Biochemist: A methionine sits among branched hydrophobic side chains on one helix of our target, restriction endonuclease subunit S from Metamycoplasmataceae.

The target sequence is: MDNLIENYQSQIEKIIKIGDHLLITDSNKKSIIEYVDVLLGGTPSRKHLEYWNGDIKWINSGAITGTPAILKESDFITIDGVKHSATKSANKGDTVLSIIEPSKSKVALILDDNVYFNQSVICFSSKNKLDKGFIFFASRSLIEEIKGYATGAAQQSLNKKMIEKSKIHVPNQKTKIKLNNFFYSIISLEEKIRKLTILKEMLLLKYF

The starting minibinder, 76 residues long, is: MTEEEKRASRRQRKREMEALFSALDDYFDPNSEKAADLTIEERAEKKAELKQMLRDAADDPEAFKKAAKVALSVLF

Predicted complex (target, then binder):
Amino acid sequence: MDNLIENYQSQIEKIIKIGDHLLITDSNKKSIIEYVDVLLGGTPSRKHLEYWNGDIKWINSGAITGTPAILKESDFITIDGVKHSATKSANKGDTVLSIIEPSKSKVALILDDNVYFNQSVICFSSKNKLDKGFIFFASRSLIEEIKGYATGAAQQSLNKKMIEKSKIHVPNQKTKIKLNNFFYSIISLEEKIRKLTILKEMLLLKYF
Amino acid sequence: MTEEEKRASRRQRKREMEALFSALDDYFDPNSEKAADLTIEERAEKKAELKQMLRDAADDPEAFKKAAKVALSVLF
């Protein structure tokens, strides 16, 4: 079981390497807000118990662990929690980014629809469904550029305004399609890893 | 056990059941070699039986433990 998880992780690493290279080689820089809405989340008040312990998945930056996708939510909220807070939703295939510390900022894919997030997470909500794939790779490149600026002088937190002013690598249409194929493969493999992790825990820790 | 702990336990059992369902789908897939001694119809019947057993046990932690052990023993 561990060998299967490692094999899938190795495949994902290879696909990401190819996609990162393809993006840089065959693109030009354009403003990110031409392609996405930049969403910043919120936290329903902890004083209102009726906002929590529902069926709606909610994440904070702690769910962005360095894996290519978010494999486990941070908590659960209710519809009332959504209605009475600044929290916002992401859907399957959306790219999210932690913004607490620029040098430690990470990106990840959302694997489920209707996942809400807090104020430490930015979501890139693509205006065009075909852009989700290249946005994932472009976000990876963007965060590495931001980390490069963070050395020596930058101690500033990332924020929505800084991200909205950013330019990203935007590939031609043919390359967007190739990156989408890689993107869907990554999602499928991450879903398999999530499933196997649950089964491994059942076998080794919980039931035997 | 607090109500919060009970709800978390139910959510975890749902996640585990969904993982087991996905694994049972793969195990009994008509193109899989793993249940090769069964006909396509027998695979579908056994899969449905195991899934129903898990669904029936979903609300009781002890019943689910027993059902999960049965499903895991088939898979592994």

How do they meet?

Structural biologist: Every structure and outcome here is computed, not measured. That methionine, M202, and the target's nearby I198, L199, L203 and Y207 form a patch covered by binder helices 1 and 3. The early turns of helix 1 also reach target N53 and F76. Each candidate is compared with the reference, the best design so far.

Biochemist: What comes of the binder swaps E16Q, A23S and A58S?

Structural biologist: Together they are predicted to strengthen binding, and this becomes the reference. In helix 1, Q16 keeps glutamate's contact with target M202 but gives up the rest, including a salt bridge to K206 and a hydrogen bond to Y207. S23 only grazes the target, and S58 in helix 2 makes no lasting contact. Binder F76 gains target L199, but the contacts don't clearly explain the improvement.

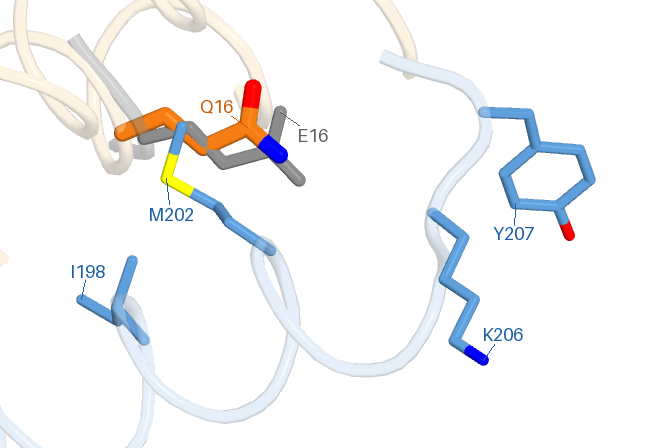
E16Q, with the old side chain gray, the new one orange, and target I198, M202, K206 and Y207 blue. Throughout, dashed lines are the polar contacts of just the one model drawn; a bond that most other predictions lack is treated as absent in the text.

Biochemist: How about R11N with S23D?

Structural biologist: That candidate ranks far lower, with no reliable placement on the target. R11 hydrogen-bonds to the backbone of target G54 and lies against target F76. Asparagine may be too short for that, while D23 would put a charge near target L199. Either could be responsible.

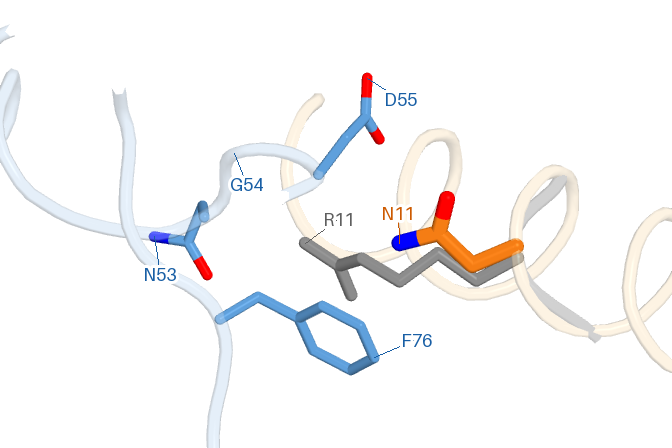
R11N laid onto the reference pose, beside target N53, G54, D55 and F76.

Biochemist: And Q12W with Q16Y?

Structural biologist: The pair is predicted to weaken binding. Position 12, previously free, now meets target K72 and Y207, and Y16 spreads from M202 onto I198, Y207 and F208. However, binder R11 loses its bond to G54, so the added aromatic contact may come at the expense of fit elsewhere.

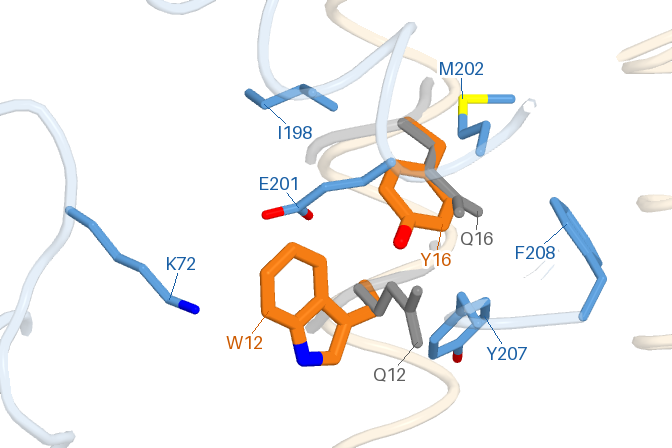
Q16Y and Q12W with target K72, I198, M202, Y207 and F208.

Biochemist: What if Q16Y comes with D26E instead?

Structural biologist: This is predicted to be neutral, so the reference stays. Y16 rests on target I198 and M202, and the longer acid at 26 preserves the salt bridge to target K195. Tyrosine thus seems tolerable, which casts suspicion on W12 in the previous candidate.

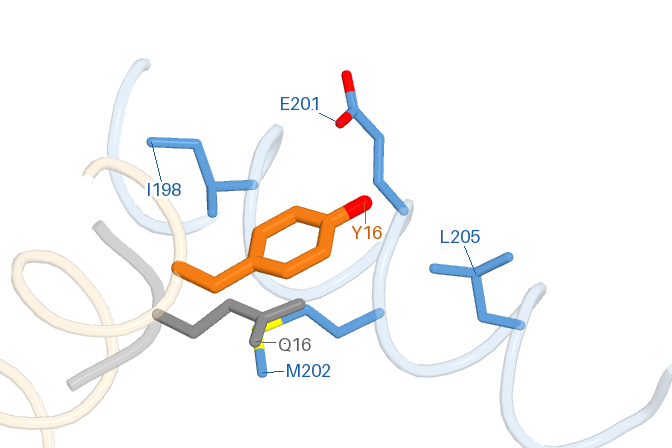
Q16Y beside target I198, E201, M202 and L205.

Biochemist: What do Q16R and K65R do?

Structural biologist: They are predicted to diminish binding sharply, and no dependable complex emerges. In the reference, Q16 touches target M202, while K65 in helix 3 contacts target Y207 and F208 and bonds to the Y207 backbone. Arginine at 16 might be repelled by target K206, the original glutamate's partner.

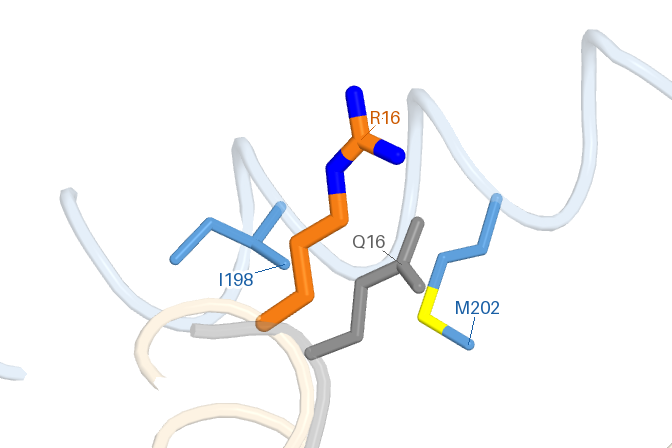
Q16R laid onto the reference pose, near target I198 and M202.

Biochemist: How does A19W with S22Q fare?

Structural biologist: It ranks lower. A19 sits against target I198 and L199; tryptophan adds M202 and a hydrogen bond to the K195 backbone, while Q22 loses serine's faint touch on K195. The binder shifts, and its R7 and R11 lose their bonds to target N53 and G54. The large ring probably doesn't fit the original arrangement.

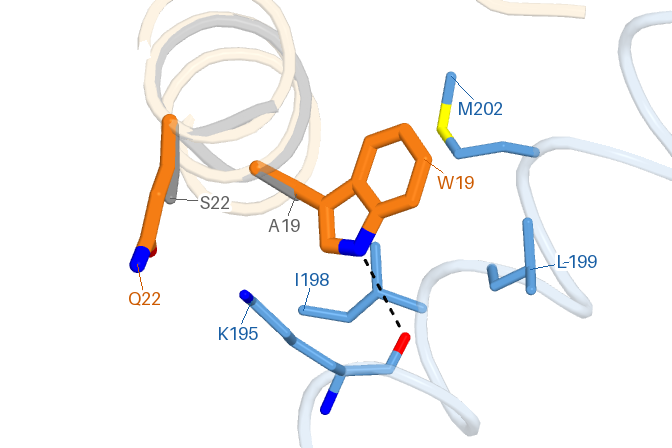
A19W and S22Q with target K195, I198, L199 and M202, the old binder laid onto the new pose.

Biochemist: And Q16H, F21S and K65R together?

Structural biologist: The ranking is essentially unchanged, and the swaps aren't kept. H16 still touches target M202, and position 21 stays off the interface. R65 merely brushes target K206, and binder A19 loses L199, while S22 gains a hydrogen bond to K195. Since K65R is tolerated here, Q16R looks the likelier cause of the earlier collapse.

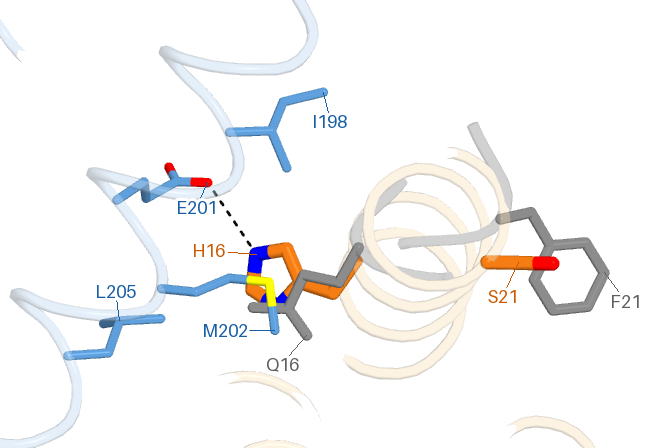
Q16H and F21S with target I198, E201, M202 and L205.

Biochemist: What about R11I with A19Y?

Structural biologist: That is predicted to be deleterious. I11 touches target D75 and F76, but its side chain cannot hydrogen-bond to G54. Y19 extends to target K195 and M202, the binder moves, and its R7 leaves N53 while L20 leaves L199. Again a ring at 19 accompanies displacement, though R11I may contribute.

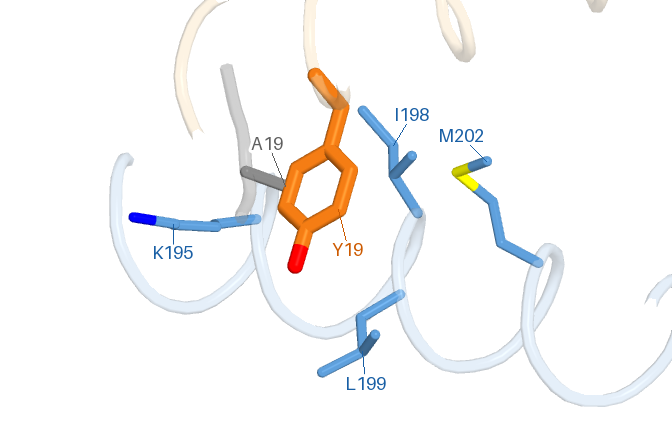
A19Y among target K195, I198, L199 and M202.

Biochemist: In helix 3, what happens with K69Y and L72Q?

Structural biologist: Binding is predicted to weaken greatly. Binder L72 lies against target M202, L203 and F208, and glutamine retains only M202. Y69 trades target F208 for K206, and binder F76 comes away from L199 and L203. A polar amide probably suits this greasy patch poorly.

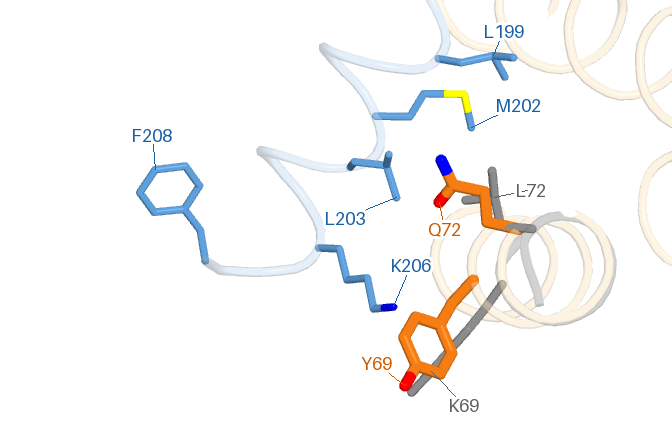
L72Q and K69Y with target L199, M202, L203, K206 and F208.

Biochemist: And L20R with D26H?

Structural biologist: This ranks far lower, without a trustworthy pose. L20 normally nestles against target L199 and M202, and D26 pairs with K195. The swaps would bring charge onto a hydrophobic surface and remove the acid from a salt bridge, both plausibly costly.

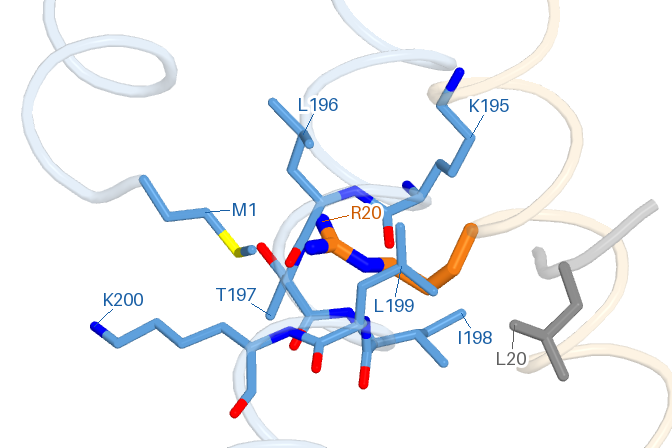
L20R laid onto the reference pose, with target M1 and K195 through K200.

Biochemist: What of E4N, L20A and D26P?

Structural biologist: They are predicted to be strongly deleterious, leaving the binder's position uncertain. E4 hardly reaches target N53, so the other swaps are likelier causes. Alanine probably falls short of target L199 and M202, and proline both forfeits the K195 salt bridge and tends to disrupt helices.

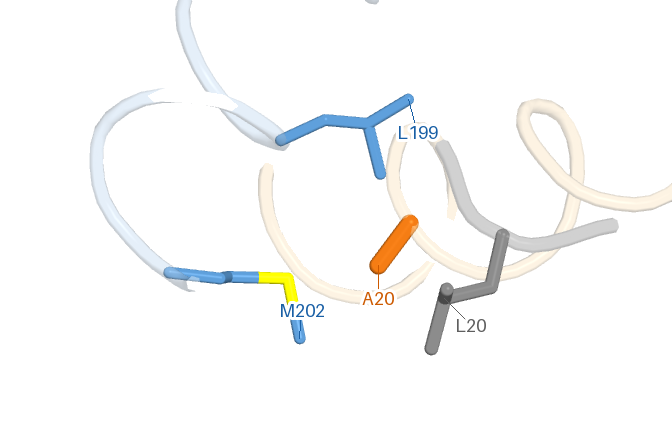
L20A laid onto the reference pose, facing target L199 and M202.

Biochemist: How do L20Y and K65Y compare?

Structural biologist: They rank far below the reference, with no convincing docked arrangement. Tyrosine may be too bulky for leucine's place against target L199 and M202. Replacing K65 could also cost its bond to the target's Y207 backbone.

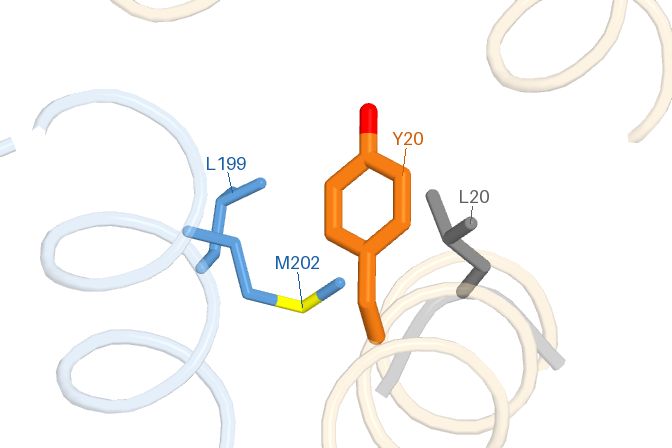
L20Y beside target L199 and M202.

Biochemist: What about A19S, L20R and S22T?

Structural biologist: The trio is predicted to diminish binding severely, and the model cannot place the binder with confidence. A19 and L20 together cover target I198, L199 and M202, so making both polar probably spoils that hydrophobic fit. S22 has little contact to lose.

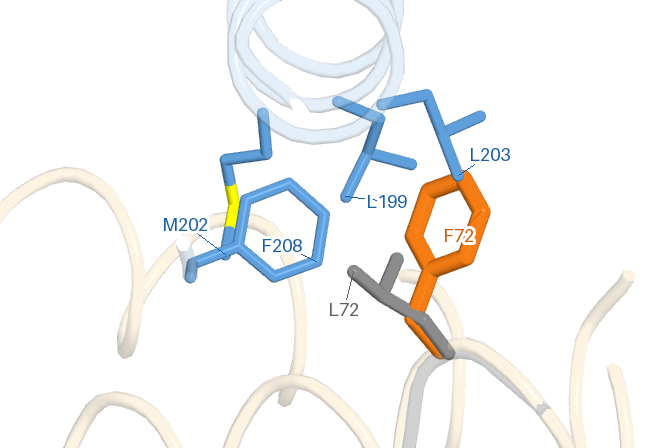
L72F laid onto the reference pose, near target L199, M202, L203 and F208.

Biochemist: To keep the order straight, Q16I, D26N and L72F come just before that trio. How do they fare?

Structural biologist: They also rank far lower, with no reliable pose. N26 lacks the charge that pairs with target K195, and phenylalanine may crowd leucine's place against target M202, L203 and F208. I16 alters another M202 contact, so the blame can't be assigned. Neither this candidate nor the following one, with A19S, L20R and S22T, replaces the reference.

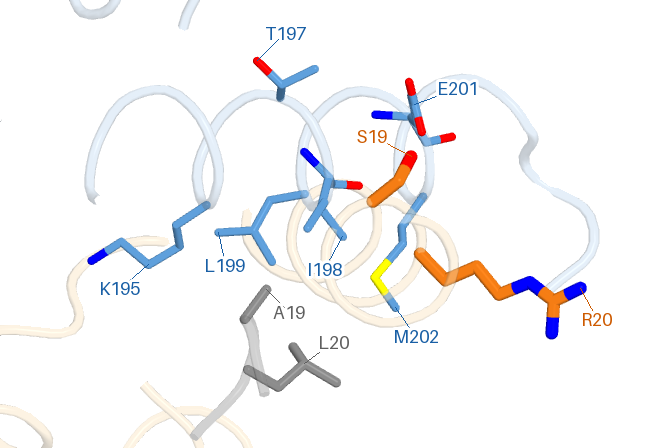
L20R and A19S laid onto the reference pose, near target K195, I198, L199 and M202.

Biochemist: And A19V with S23T?

Structural biologist: These are predicted to boost binding, and the candidate becomes the new reference. V19 keeps alanine's partners, target I198 and L199, while T23 still only skims K195 and L199. Binder S22 gains a hydrogen bond to K195, although binder L20 and F76 lose L199. Valine may fill the space more snugly without displacing the helix, but neither swap is tested alone.

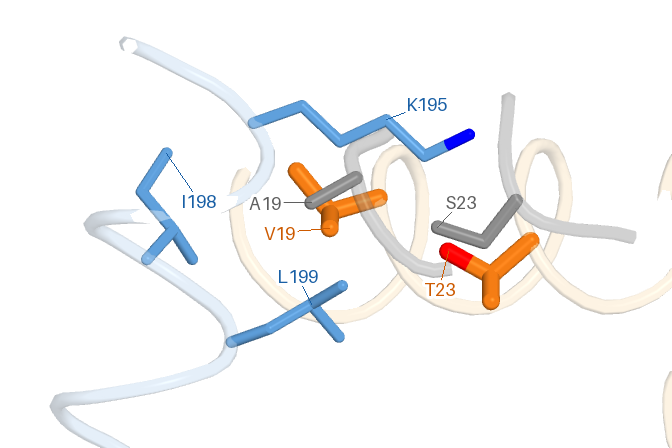
A19V and S23T with target K195, I198 and L199.

Biochemist: What follows from F64Y, A68R and L72F?

Structural biologist: They are predicted to weaken binding. Positions 64 and 68 have no steady partner in the reference; now Y64 grazes target M202, and R68 meets M202 and L205. F72 retains M202 and L203. Yet the pose changes, separating binder R11 from G54 and binder F76 from target M1. Extra bulk on helix 3 may push the binder aside, and new salt bridges to target D55 and D75 apparently don't compensate.

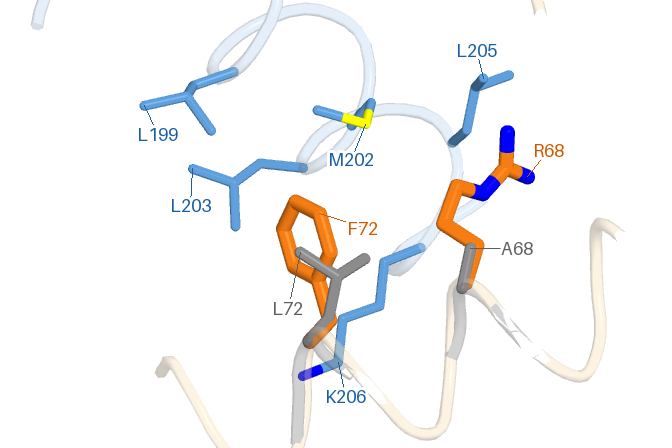
L72F and A68R with target L199, M202, L203, L205 and K206, the old binder laid onto the new pose.

Biochemist: How about E4M, R11S and L20A?

Structural biologist: That candidate ranks much lower. M4 loses glutamate's hydrogen bond to target N53, S11 still touches target F76 but no longer bonds to G54, and A20 scarcely reaches M202. The binder shifts and its L72 leaves L203. Both ends of the interface seem to suffer, despite new salt bridges from binder R7 and K14.

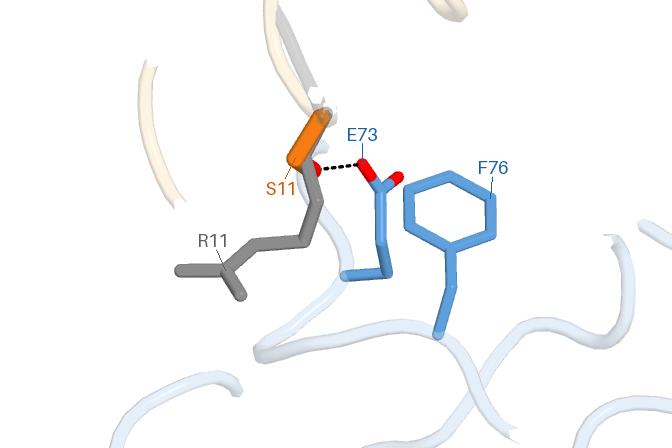
R11S near target E73 and F76, the old binder laid onto the new pose.

Biochemist: Which design comes out best overall?

Structural biologist: The one carrying E16Q, A19V, A23T and A58S relative to the start. It ranks far higher than the starting design, and its interface is predicted with confidence.

Its sequence is: MTEEEKRASRRQRKRQMEVLFSTLDDYFDPNSEKAADLTIEERAEKKAELKQMLRDASDDPEAFKKAAKVALSVLF

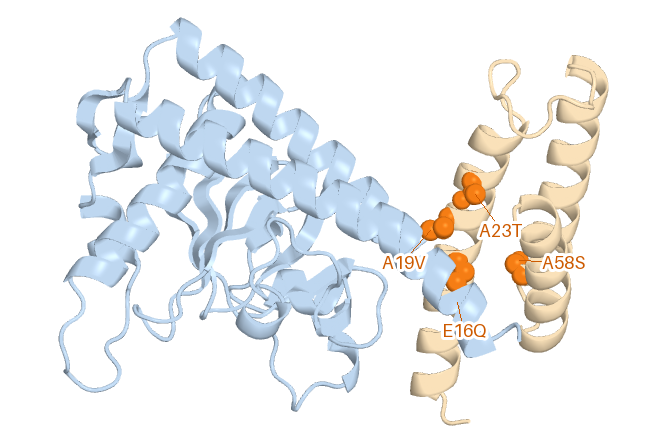
The final complex, with the target pale blue, the binder pale orange, and side chains that differ from the start as orange spheres.

Biochemist: So what does this target want from a binder?

Structural biologist: The predictions favor medium-sized aliphatic side chains against target I198, L199, M202 and L203: valine at binder position 19 and leucines at 20 and 72. Binder F76 adds contact with M1 and L203, and K65 and K69 lie against Y207. At the edges, they favor an acid at 26 and serine at 22 for target K195, with E4, R7 and especially R11 reaching the N53 and G54 loop. Position 16 carries glutamine and appears to tolerate histidine or tyrosine.

They disfavor aromatic rings at 19, arginine at 16, a polar residue at 72, extra bulk on helix 3's contact face, and replacing R11 or L20. Because the swaps come in groups, these preferences are inferences. Overall, the predictions favor a close fit that preserves the pose over larger side chains that add contacts but move the binder.